The target is a DUF433 domain-containing protein from Acidobacteriota.

Target sequence: MAAPDKVDWSECPLVEVKPGVQSGAPVLRGTRMPANAIVDNFDYGMSPAEIAEQFELPPDPVSAILAYAQSHRVAHPV

Starting nanobody, each chain being numbered sequentially from its first residue: QVQLQESGGGLVQAGGSLRLSCAASGSISNILYMGWYRQAPGKQREFVAISLRSSTLYAGSVKGRFTISRDNAKNTVYLQMNSLEPEDTAVYYCNVLDGSTQYWGQGTQVTVSA

A model of the two together, with the target as the first chain:
């Protein structure tokens, strides 16, 4: 999986890490949807509404996750 | 810039109730969520509850006992904590996402005695 920028999810109330779910990757709370997948689809050019519709996710948490991510990306060493 | 003012913490006996408040002020643009985390001594800060525009989420350990609500006119979030247990003892932190910037309160101590 190629992720151009990592997001620091450690302070995000919208994600959780559950044992046995997505190999411990952060997921949208109450779902099995990886938080990074939401961000990756947005970075690919999908709108928050398109992401919510395509993955059958509630729109308020999707919008909030994306807003959180914009200010919590971890810089890549080059 | 957003300032957060927390209040309502204190000492209470097990089975009791407290109500926390957190008022946001300053240069508010678009609050996407307001909520609460807590941190007990020697533990990591953990999620408690969050209020989004049309939904709420709770940690499993507090569901049914805690209720989050907010007054949008005052940009204030509340946490009604009922049936308190000694395990709820922690510093409670207000957390707000405004635009894409996250803000944290200074914390308010809640102590539940047996």
């Amino acid at each position: 999986m190629a992720a151009p920028d990592k997001v620091d999810w450690s302070e995000c109330p919208l994600v959780e890490v559950k044992p046995g779910v997505q190999s411990g990757a952060p997921v949208l709370r109450g779902t099995r949807m990886p938080a990074n997948a939401i961000v990756d689809n947005f970075d690919y050019g999908m709108s928050p509404a398109e992401i919510a519709e395509q993955f059958e996710l509630p729109p308020d948490p999707v919008s909030a996750i994306l807003a959180y991510a914009q200010s919590h990306r971890v810089a890549h060493p080059v | 810039q957003v300032q957060l003012q927390e209040s309502g913490g204190g000492l209470v006996q097990a089975g009791g109730s407290l109500r926390l408040s957190c008022a946001a002020s300053g240069s508010i643009s678009n609050i996407l969520y307001m909520g609460w985390y807590r941190q007990a001594p020697g533990k990591q800060r953990e999620f408690v509850a969050i209020s989004l525009r049309s939904s709420t989420l709770y940690a499993g350990s507090v569901k049914g006992r805690f209720t989050i609500s907010r007054d949008n006119a005052k940009n204030t979030v509340y946490l009604q904590m009922n049936s308190l247990e000694p395990e709820d003892t922690a510093v409670y932190y207000c957390n707000v996402l405004d635009g894409s910037t996250q803000y944290w309160g200074q914390g308010t101590q809640v102590t539940v005695s047996a």

Every structure and every change in binding described here was computed, not measured.

## Round 1: position 33

The first mutation put phenylalanine in place of Tyr33, in CDR1 of the binder. Tyr33 packed against Pro13 and Leu14, in a target loop, and Ala64, on a target helix. The change is predicted to be neutral, so the working design stayed as it was. Phe33 kept Pro13 and Leu14 but lost Ala64, while the binder's Ile50 gained Leu14 and its Gln102 gained a hydrogen bond to His72. The two side chains differ only by a hydroxyl, and the ring probably does most of the work here.

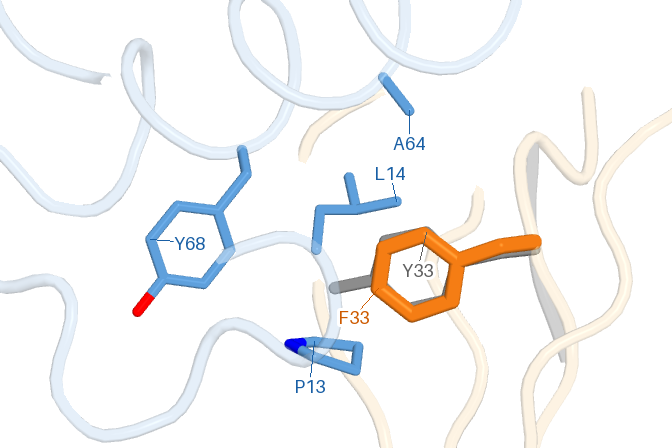
Phenylalanine (orange) in place of the binder's Tyr33 (gray), near Pro13, Leu14, Ala64 and Tyr68 of the target (blue). Throughout, dashed lines are the polar contacts of just the one model drawn; the text goes by what most predictions agree on, which may be fewer bonds.

## Round 2: positions 57 and 95

Two mutations came together: tyrosine in place of Leu57 in CDR2, and lysine in place of Asn95 in CDR3. Leu57 packed against the target's Arg29; Asn95 made only marginal contact with Pro13. The pair is predicted to be strongly deleterious, and neither was carried forward. The model gave no reliable placement for the altered binder, so there are no new contacts to read, and the loss cannot be assigned to either residue.

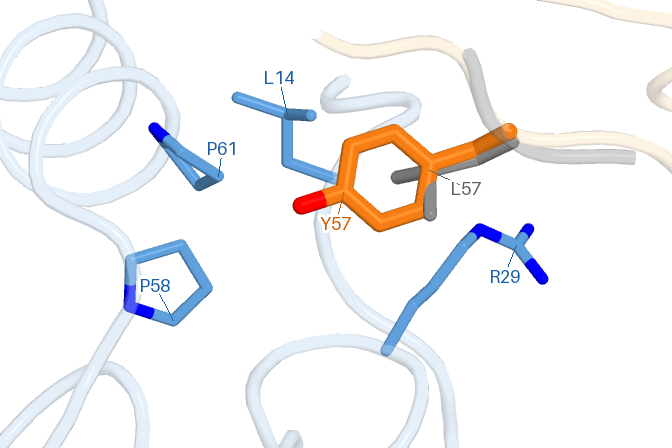
Tyrosine in place of Leu57, with the target's Leu14, Arg29, Pro58 and Pro61.

## Round 3: positions 50 and 55

Next came valine in place of Ile50 and threonine in place of Ser55, both in CDR2. Ile50 lay against the target's Pro13, while Ser55 had no lasting contact. Together they are predicted to be strongly beneficial, and both entered the working design. Val50 still met Pro13, Thr55 now packed against Pro61, and the binder's framework residue Arg45 formed a salt bridge with Glu11. Threonine's extra methyl plausibly helped it reach Pro61, but the two mutations were not separated.

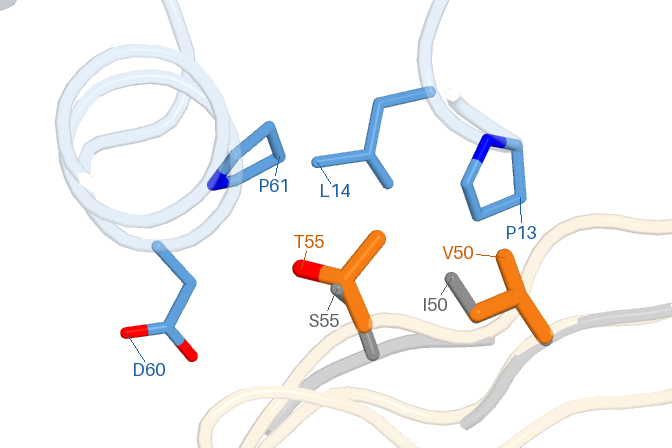
Valine in place of Ile50 and threonine in place of Ser55, near the target's Pro13, Leu14, Asp60 and Pro61.

## Round 4: positions 52 and 54

This round placed isoleucine in place of Leu52 and aspartate in place of Ser54, again in CDR2. Leu52 packed against Leu14, Asp60 and Pro61. Ser54 hydrogen-bonded to Asp60 through both its backbone and its side chain. The pair is predicted to be deleterious, and the working design was unchanged. Ile52 touched the same three residues, but Asp54 set a negative charge close to the negative Asp60. Repulsion there is a likely contributor, though the isoleucine was not tested apart from it.

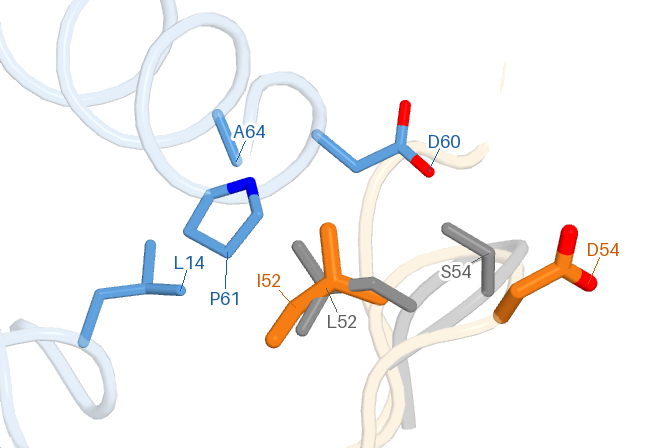
Isoleucine in place of Leu52 and aspartate in place of Ser54, beside the target's Leu14, Asp60, Pro61 and Ala64.

## Round 5: positions 32 and 52

Isoleucine replaced two leucines at once: Leu32 in CDR1, which packed against Ala64, and Leu52 in CDR2, with its contacts to Leu14, Asp60 and Pro61. A predicted loss followed, and both leucines stayed. Ile32 added Ala67 to its contacts, Ile52 kept all of its own, and Gln102 hydrogen-bonded to Glu11, yet Ser54 lost its backbone hydrogen bond to Asp60. That lost bond may explain part of the result; which isoleucine was responsible is unknown.

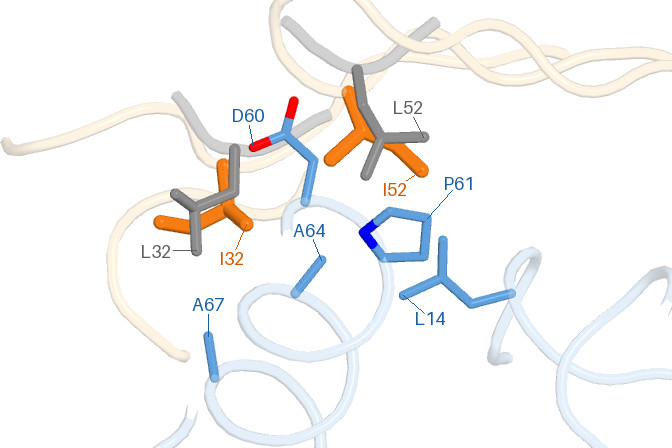
Isoleucine in place of both Leu32 and Leu52, near the target's Leu14, Asp60, Pro61, Ala64 and Ala67.

## Round 6: positions 55 and 57

Here phenylalanine went in place of Thr55 and glycine in place of Leu57. In the working design Thr55 packed against Pro61 and Leu57 against Arg29. The combination is predicted to be neutral, so neither was adopted. Phe55 reached Leu14, Pro58 and Pro61, whereas Gly57, with no side chain to offer, held nothing steadily. The larger hydrophobic surface at 55 may have offset the contact given up at 57.

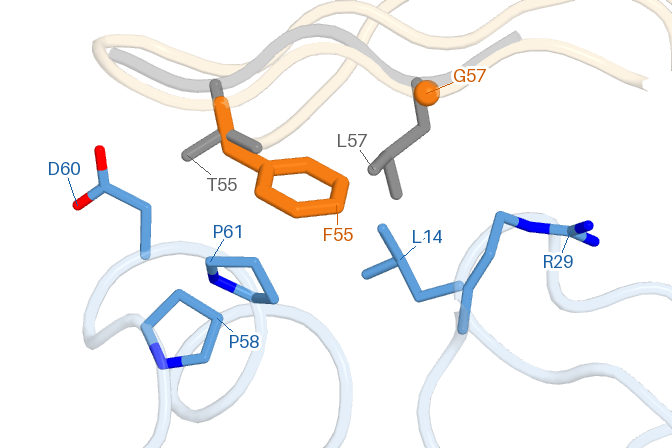
Phenylalanine in place of Thr55 and glycine in place of Leu57, with the target's Leu14, Arg29, Pro58, Asp60 and Pro61.

## Round 7: position 54

A single mutation set threonine in place of Ser54, the residue bonded to Asp60 through backbone and side chain. No real change in binding is predicted, and serine remained. Thr54 made both hydrogen bonds as before. Serine and threonine each carry a hydroxyl, which probably explains why they are interchangeable here.

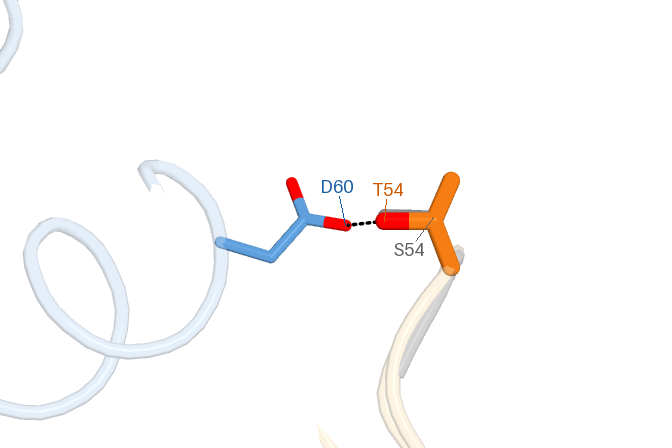
Threonine in place of Ser54, facing the target's Asp60.

## Round 8: positions 53 and 55

Asparagine in place of Arg53 was paired with proline in place of Thr55, both in CDR2. Arg53 had only a glancing contact with Asp60; Thr55 packed against Pro61. The outcome is predicted to be neutral, leaving the working design intact. Asn53 was as peripheral as the arginine, and Pro55 still packed against Pro61. Ser54 lost its side-chain hydrogen bond to Asp60, and Leu97 lost Ala67. The preserved hydrophobic contact at 55 may have helped limit the damage.

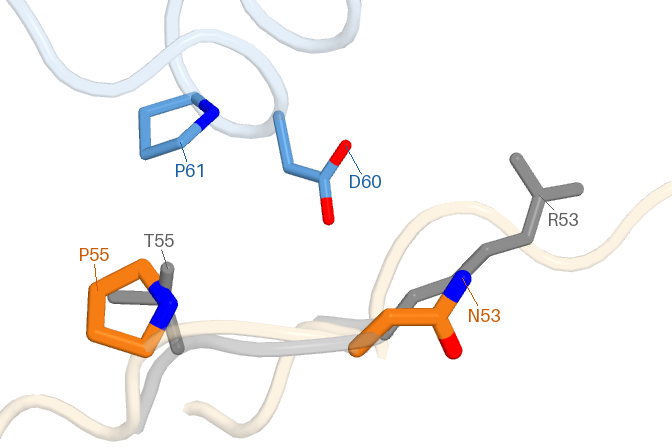
Proline in place of Thr55 and asparagine in place of Arg53, near the target's Asp60 and Pro61.

## Round 9: positions 33 and 102

Asparagine took the place of Tyr33, which packed against Pro13, Leu14 and Ala64, and leucine the place of Gln102 in CDR3. Gln102 packed against the target's Tyr68 and its side chain hydrogen-bonded to the backbone of Glu11. The pair is predicted to be strongly deleterious, and it was dropped. No dependable pose emerged. Asparagine is polar and lacks a ring, a poor match for the hydrophobic patch at 33, while leucine cannot make the hydrogen bond at 102; either could have contributed.

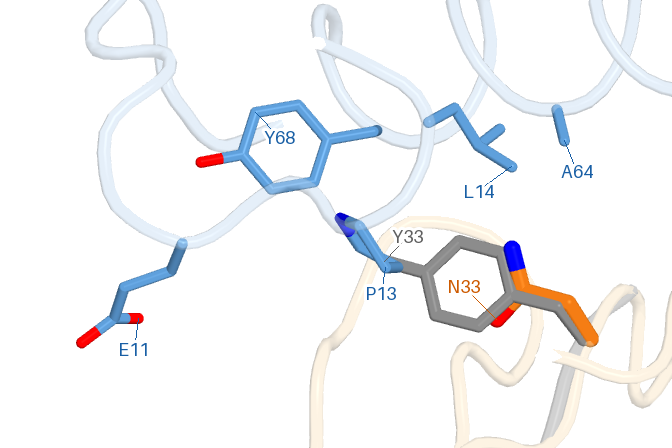
Asparagine in place of Tyr33, laid onto the earlier design's pose, with the target's Glu11, Pro13, Leu14, Ala64 and Tyr68.

## Round 10: positions 97 and 101

Two CDR3 mutations followed: tryptophan in place of Leu97, which packed against Ala67 and Tyr68 on a target helix, and glutamine in place of Thr101, which had no steady contact. A large predicted loss resulted, and the working design stood. The binder could not be placed with confidence. Tryptophan is much bulkier than leucine and may not have fitted, but the glutamine was never tested alone.

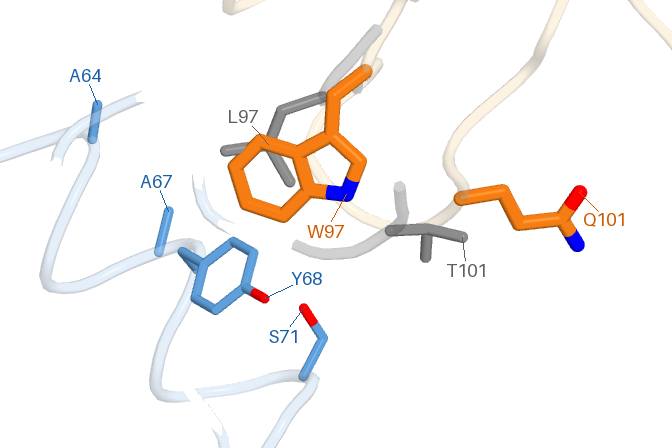
Tryptophan in place of Leu97 and glutamine in place of Thr101, near the target's Ala64, Ala67, Tyr68 and Ser71.

## Round 11: positions 33 and 57

This time isoleucine stood in place of both Tyr33 and Leu57. The tyrosine packed against Pro13, Leu14 and Ala64, the leucine against Arg29. The double mutation is predicted to be strongly deleterious, and neither change was kept. Again the model offered no trustworthy contacts. Isoleucine is hydrophobic but not aromatic, so losing the ring at 33 is a plausible cause, though not an isolated one.

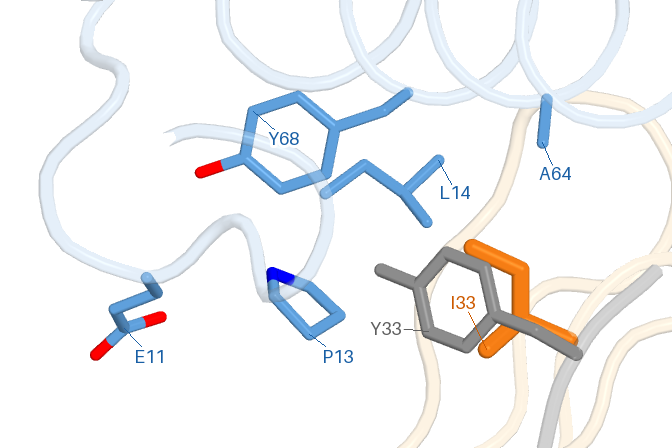
Isoleucine in place of Tyr33, with the target's Glu11, Pro13, Leu14, Ala64 and Tyr68.

## Round 12: position 97

Isoleucine alone was set in place of Leu97, the CDR3 residue against Ala67 and Tyr68. This single mutation is predicted to be strongly deleterious, so leucine stayed. No confident placement was available to show why. The two side chains are equally hydrophobic and similar in size, so the difference may lie in shape: isoleucine branches closer to the backbone.

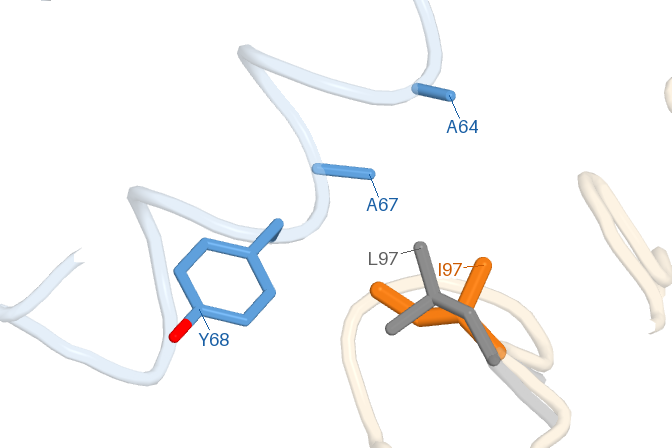
Isoleucine in place of Leu97, near the target's Ala64, Ala67 and Tyr68.

## Round 13: position 57

Tyrosine in place of Leu57 returned, now alone and on a working design carrying Val50 and Thr55. Leu57 still touched only Arg29. The mutation is predicted to be beneficial, and Tyr57 joined the working design. It packed against Leu14, Arg29 and Pro61, probably because its larger aromatic side chain covers more surface. This casts some suspicion on Lys95 for the loss in round 2, although the rest of the design had also changed.

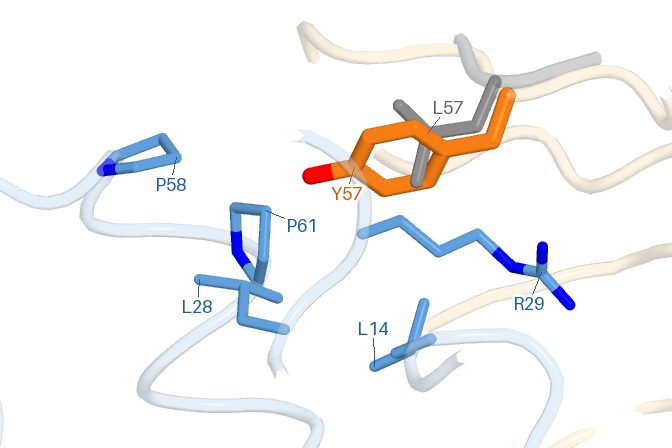
Tyrosine in place of Leu57, with the target's Leu14, Leu28, Arg29, Pro58 and Pro61.

## Round 14: positions 53 and 102

Glutamate in place of Arg53 came with aspartate in place of Gln102. Arg53 barely met Asp60; Gln102 bonded to the backbone of Glu11 and packed against Tyr68. The pair is predicted to be neutral and was not adopted. Glu53 made a backbone hydrogen bond to Asp60, and Thr55 gained two bonds to the same residue. Asp102 bonded to His72 but sat near the like-charged Glu11, and Leu97 lost Ala67. The new hydrogen bonds may have balanced the repulsion.

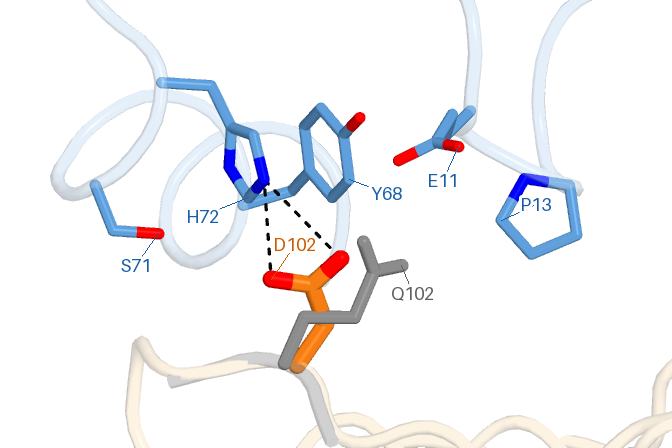
Aspartate in place of Gln102, near the target's Glu11, Pro13, Tyr68, Ser71 and His72.

## Round 15: position 33

Glutamate alone replaced Tyr33, which in the current working design packed against Pro13 and Leu14. The prediction is a large loss, and tyrosine was retained. No reliable pose came back. A negative charge is poorly suited to these hydrophobic neighbors, which is the likeliest reason.

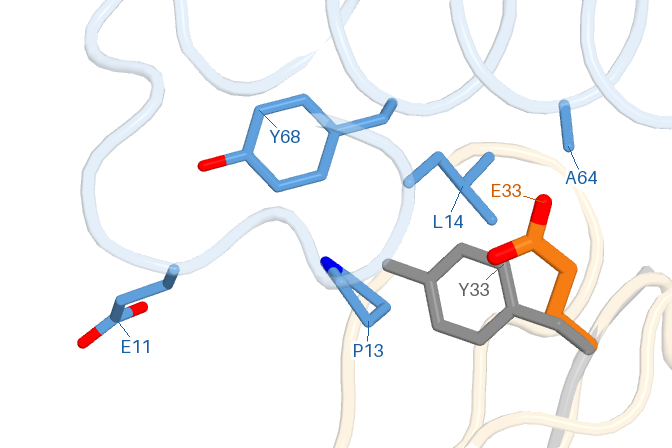
Glutamate in place of Tyr33, laid onto the earlier design's pose, with the target's Glu11, Pro13, Leu14, Ala64 and Tyr68.

## Round 16: positions 33 and 52

Asparagine in place of Tyr33 was joined by glutamate in place of Leu52. The tyrosine packed against Pro13 and Leu14, the leucine against Leu14, Asp60 and Pro61. Together they are predicted to be strongly deleterious, and the working design held. The model settled on no contacts. Both changes put polar groups where hydrophobic ones had been, and Glu52 would also bring negative charge toward Asp60; their shares cannot be divided.

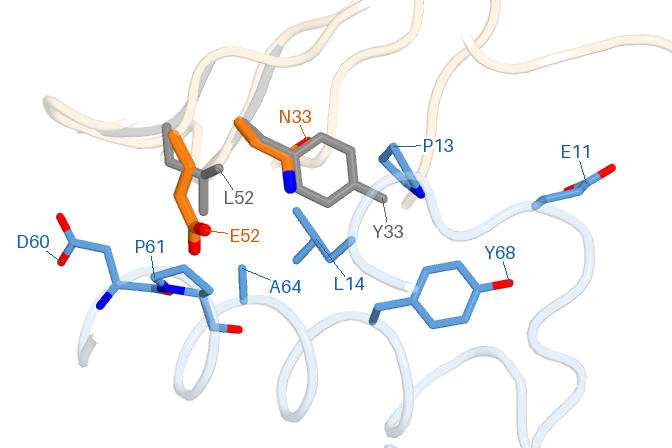
Glutamate in place of Leu52 and asparagine in place of Tyr33, laid onto the earlier design's pose, with the target's Glu11, Pro13, Leu14, Asp60, Pro61, Ala64 and Tyr68.

## Round 17: positions 53 and 95

Threonine went in place of Arg53 and glycine in place of Asn95, two residues at the margin: the first grazed Asp60, the second Glu11 and Pro13. The pair is predicted to be deleterious, and neither advanced. Thr53 gained a backbone hydrogen bond to Asp60, as did Thr55, which added a side-chain one. Leu97 exchanged Ala67 for Ala64, Gly95 touched nothing steadily, and Gln102 lost its bond to the backbone of Glu11. That last loss may have outweighed the gains.

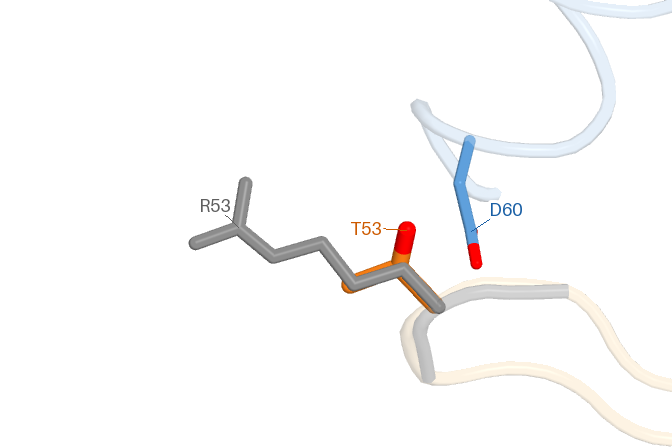
Threonine in place of Arg53, near the target's Asp60.

## Round 18: positions 57 and 100

The last round put leucine back in place of Tyr57 and isoleucine in place of Ser100 in CDR3. Tyr57 packed against Leu14, Arg29 and Pro61; Ser100 packed against Gln70 and made a backbone hydrogen bond to Ser71. A predicted loss followed, and both original residues stayed. Leu57 kept only Arg29, whereas Ile100 held its backbone bond and packed against Ala67, Gln70 and Ser71. The contacts lost at 57 are the likelier cause, in line with round 13, but isoleucine's own effect is unresolved.

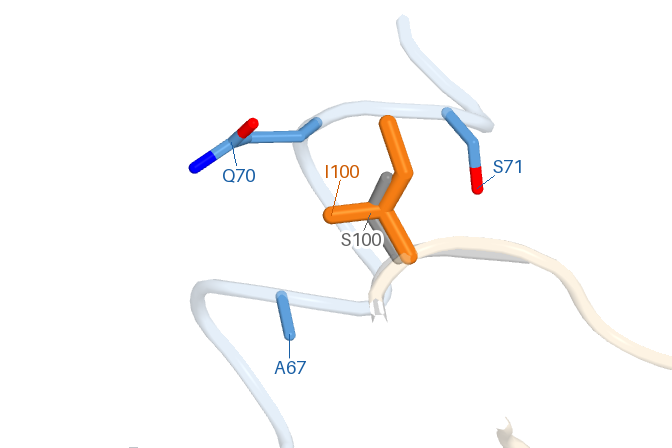
Isoleucine in place of Ser100, near the target's Ala67, Gln70 and Ser71.

## The final design

The best design carries three mutations from the start: Val50, Thr55 and Tyr57. Overall, it is predicted to bind far better than the starting nanobody.

Final sequence: QVQLQESGGGLVQAGGSLRLSCAASGSISNILYMGWYRQAPGKQREFVAVSLRSTTYYAGSVKGRFTISRDNAKNTVYLQMNSLEPEDTAVYYCNVLDGSTQYWGQGTQVTVSA

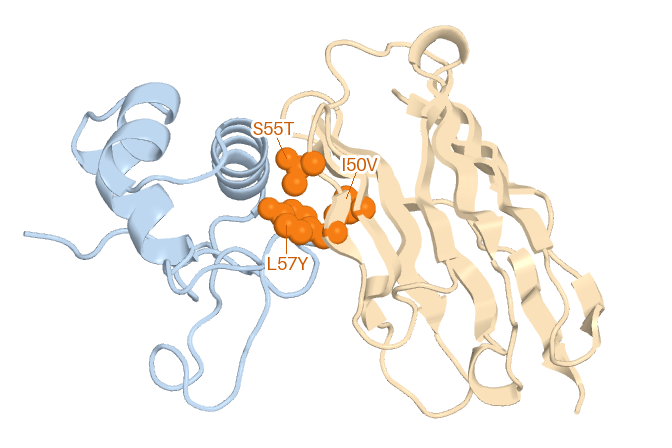
The whole final complex, target pale blue and binder pale orange, with the side chains that differ from the start as orange spheres.

## What this target wants from a binder

The predictions favor an aromatic side chain at binder position 33, against the target's Pro13 and Leu14. Phenylalanine matched tyrosine, glutamate alone was strongly unfavorable, and asparagine and isoleucine appeared only in losing pairs. Position 97 favors leucine, against Ala67 and Tyr68: even isoleucine alone brought a large predicted loss, and tryptophan failed in company.

In CDR2, tyrosine at 57 is the clearest single gain, spanning Leu14, Arg29 and Pro61. Position 55 favors a side chain that can pack against Pro61; threonine arrived with Val50, so their credit is shared, and phenylalanine and proline were tolerated in pairs. At 52, leucine is the safest choice, since isoleucine and glutamate were seen only in losing combinations.

Near Asp60, position 54 favors a small hydroxyl side chain, serine or threonine, and aspartate is best avoided, though it was tested only alongside another mutation. At 102, glutamine can bond to the backbone of Glu11 and pack against Tyr68; aspartate was tolerated in a pair, while leucine appeared in a strongly losing one. Position 53 seems permissive, and 95 is uncertain, as both its replacements came in losing pairs. In short, the predictions favor hydrophobic and aromatic packing on the Pro13, Leu14 and Pro61 surface, hydrogen bonds to Asp60, and caution with negative charge near Glu11 and Asp60.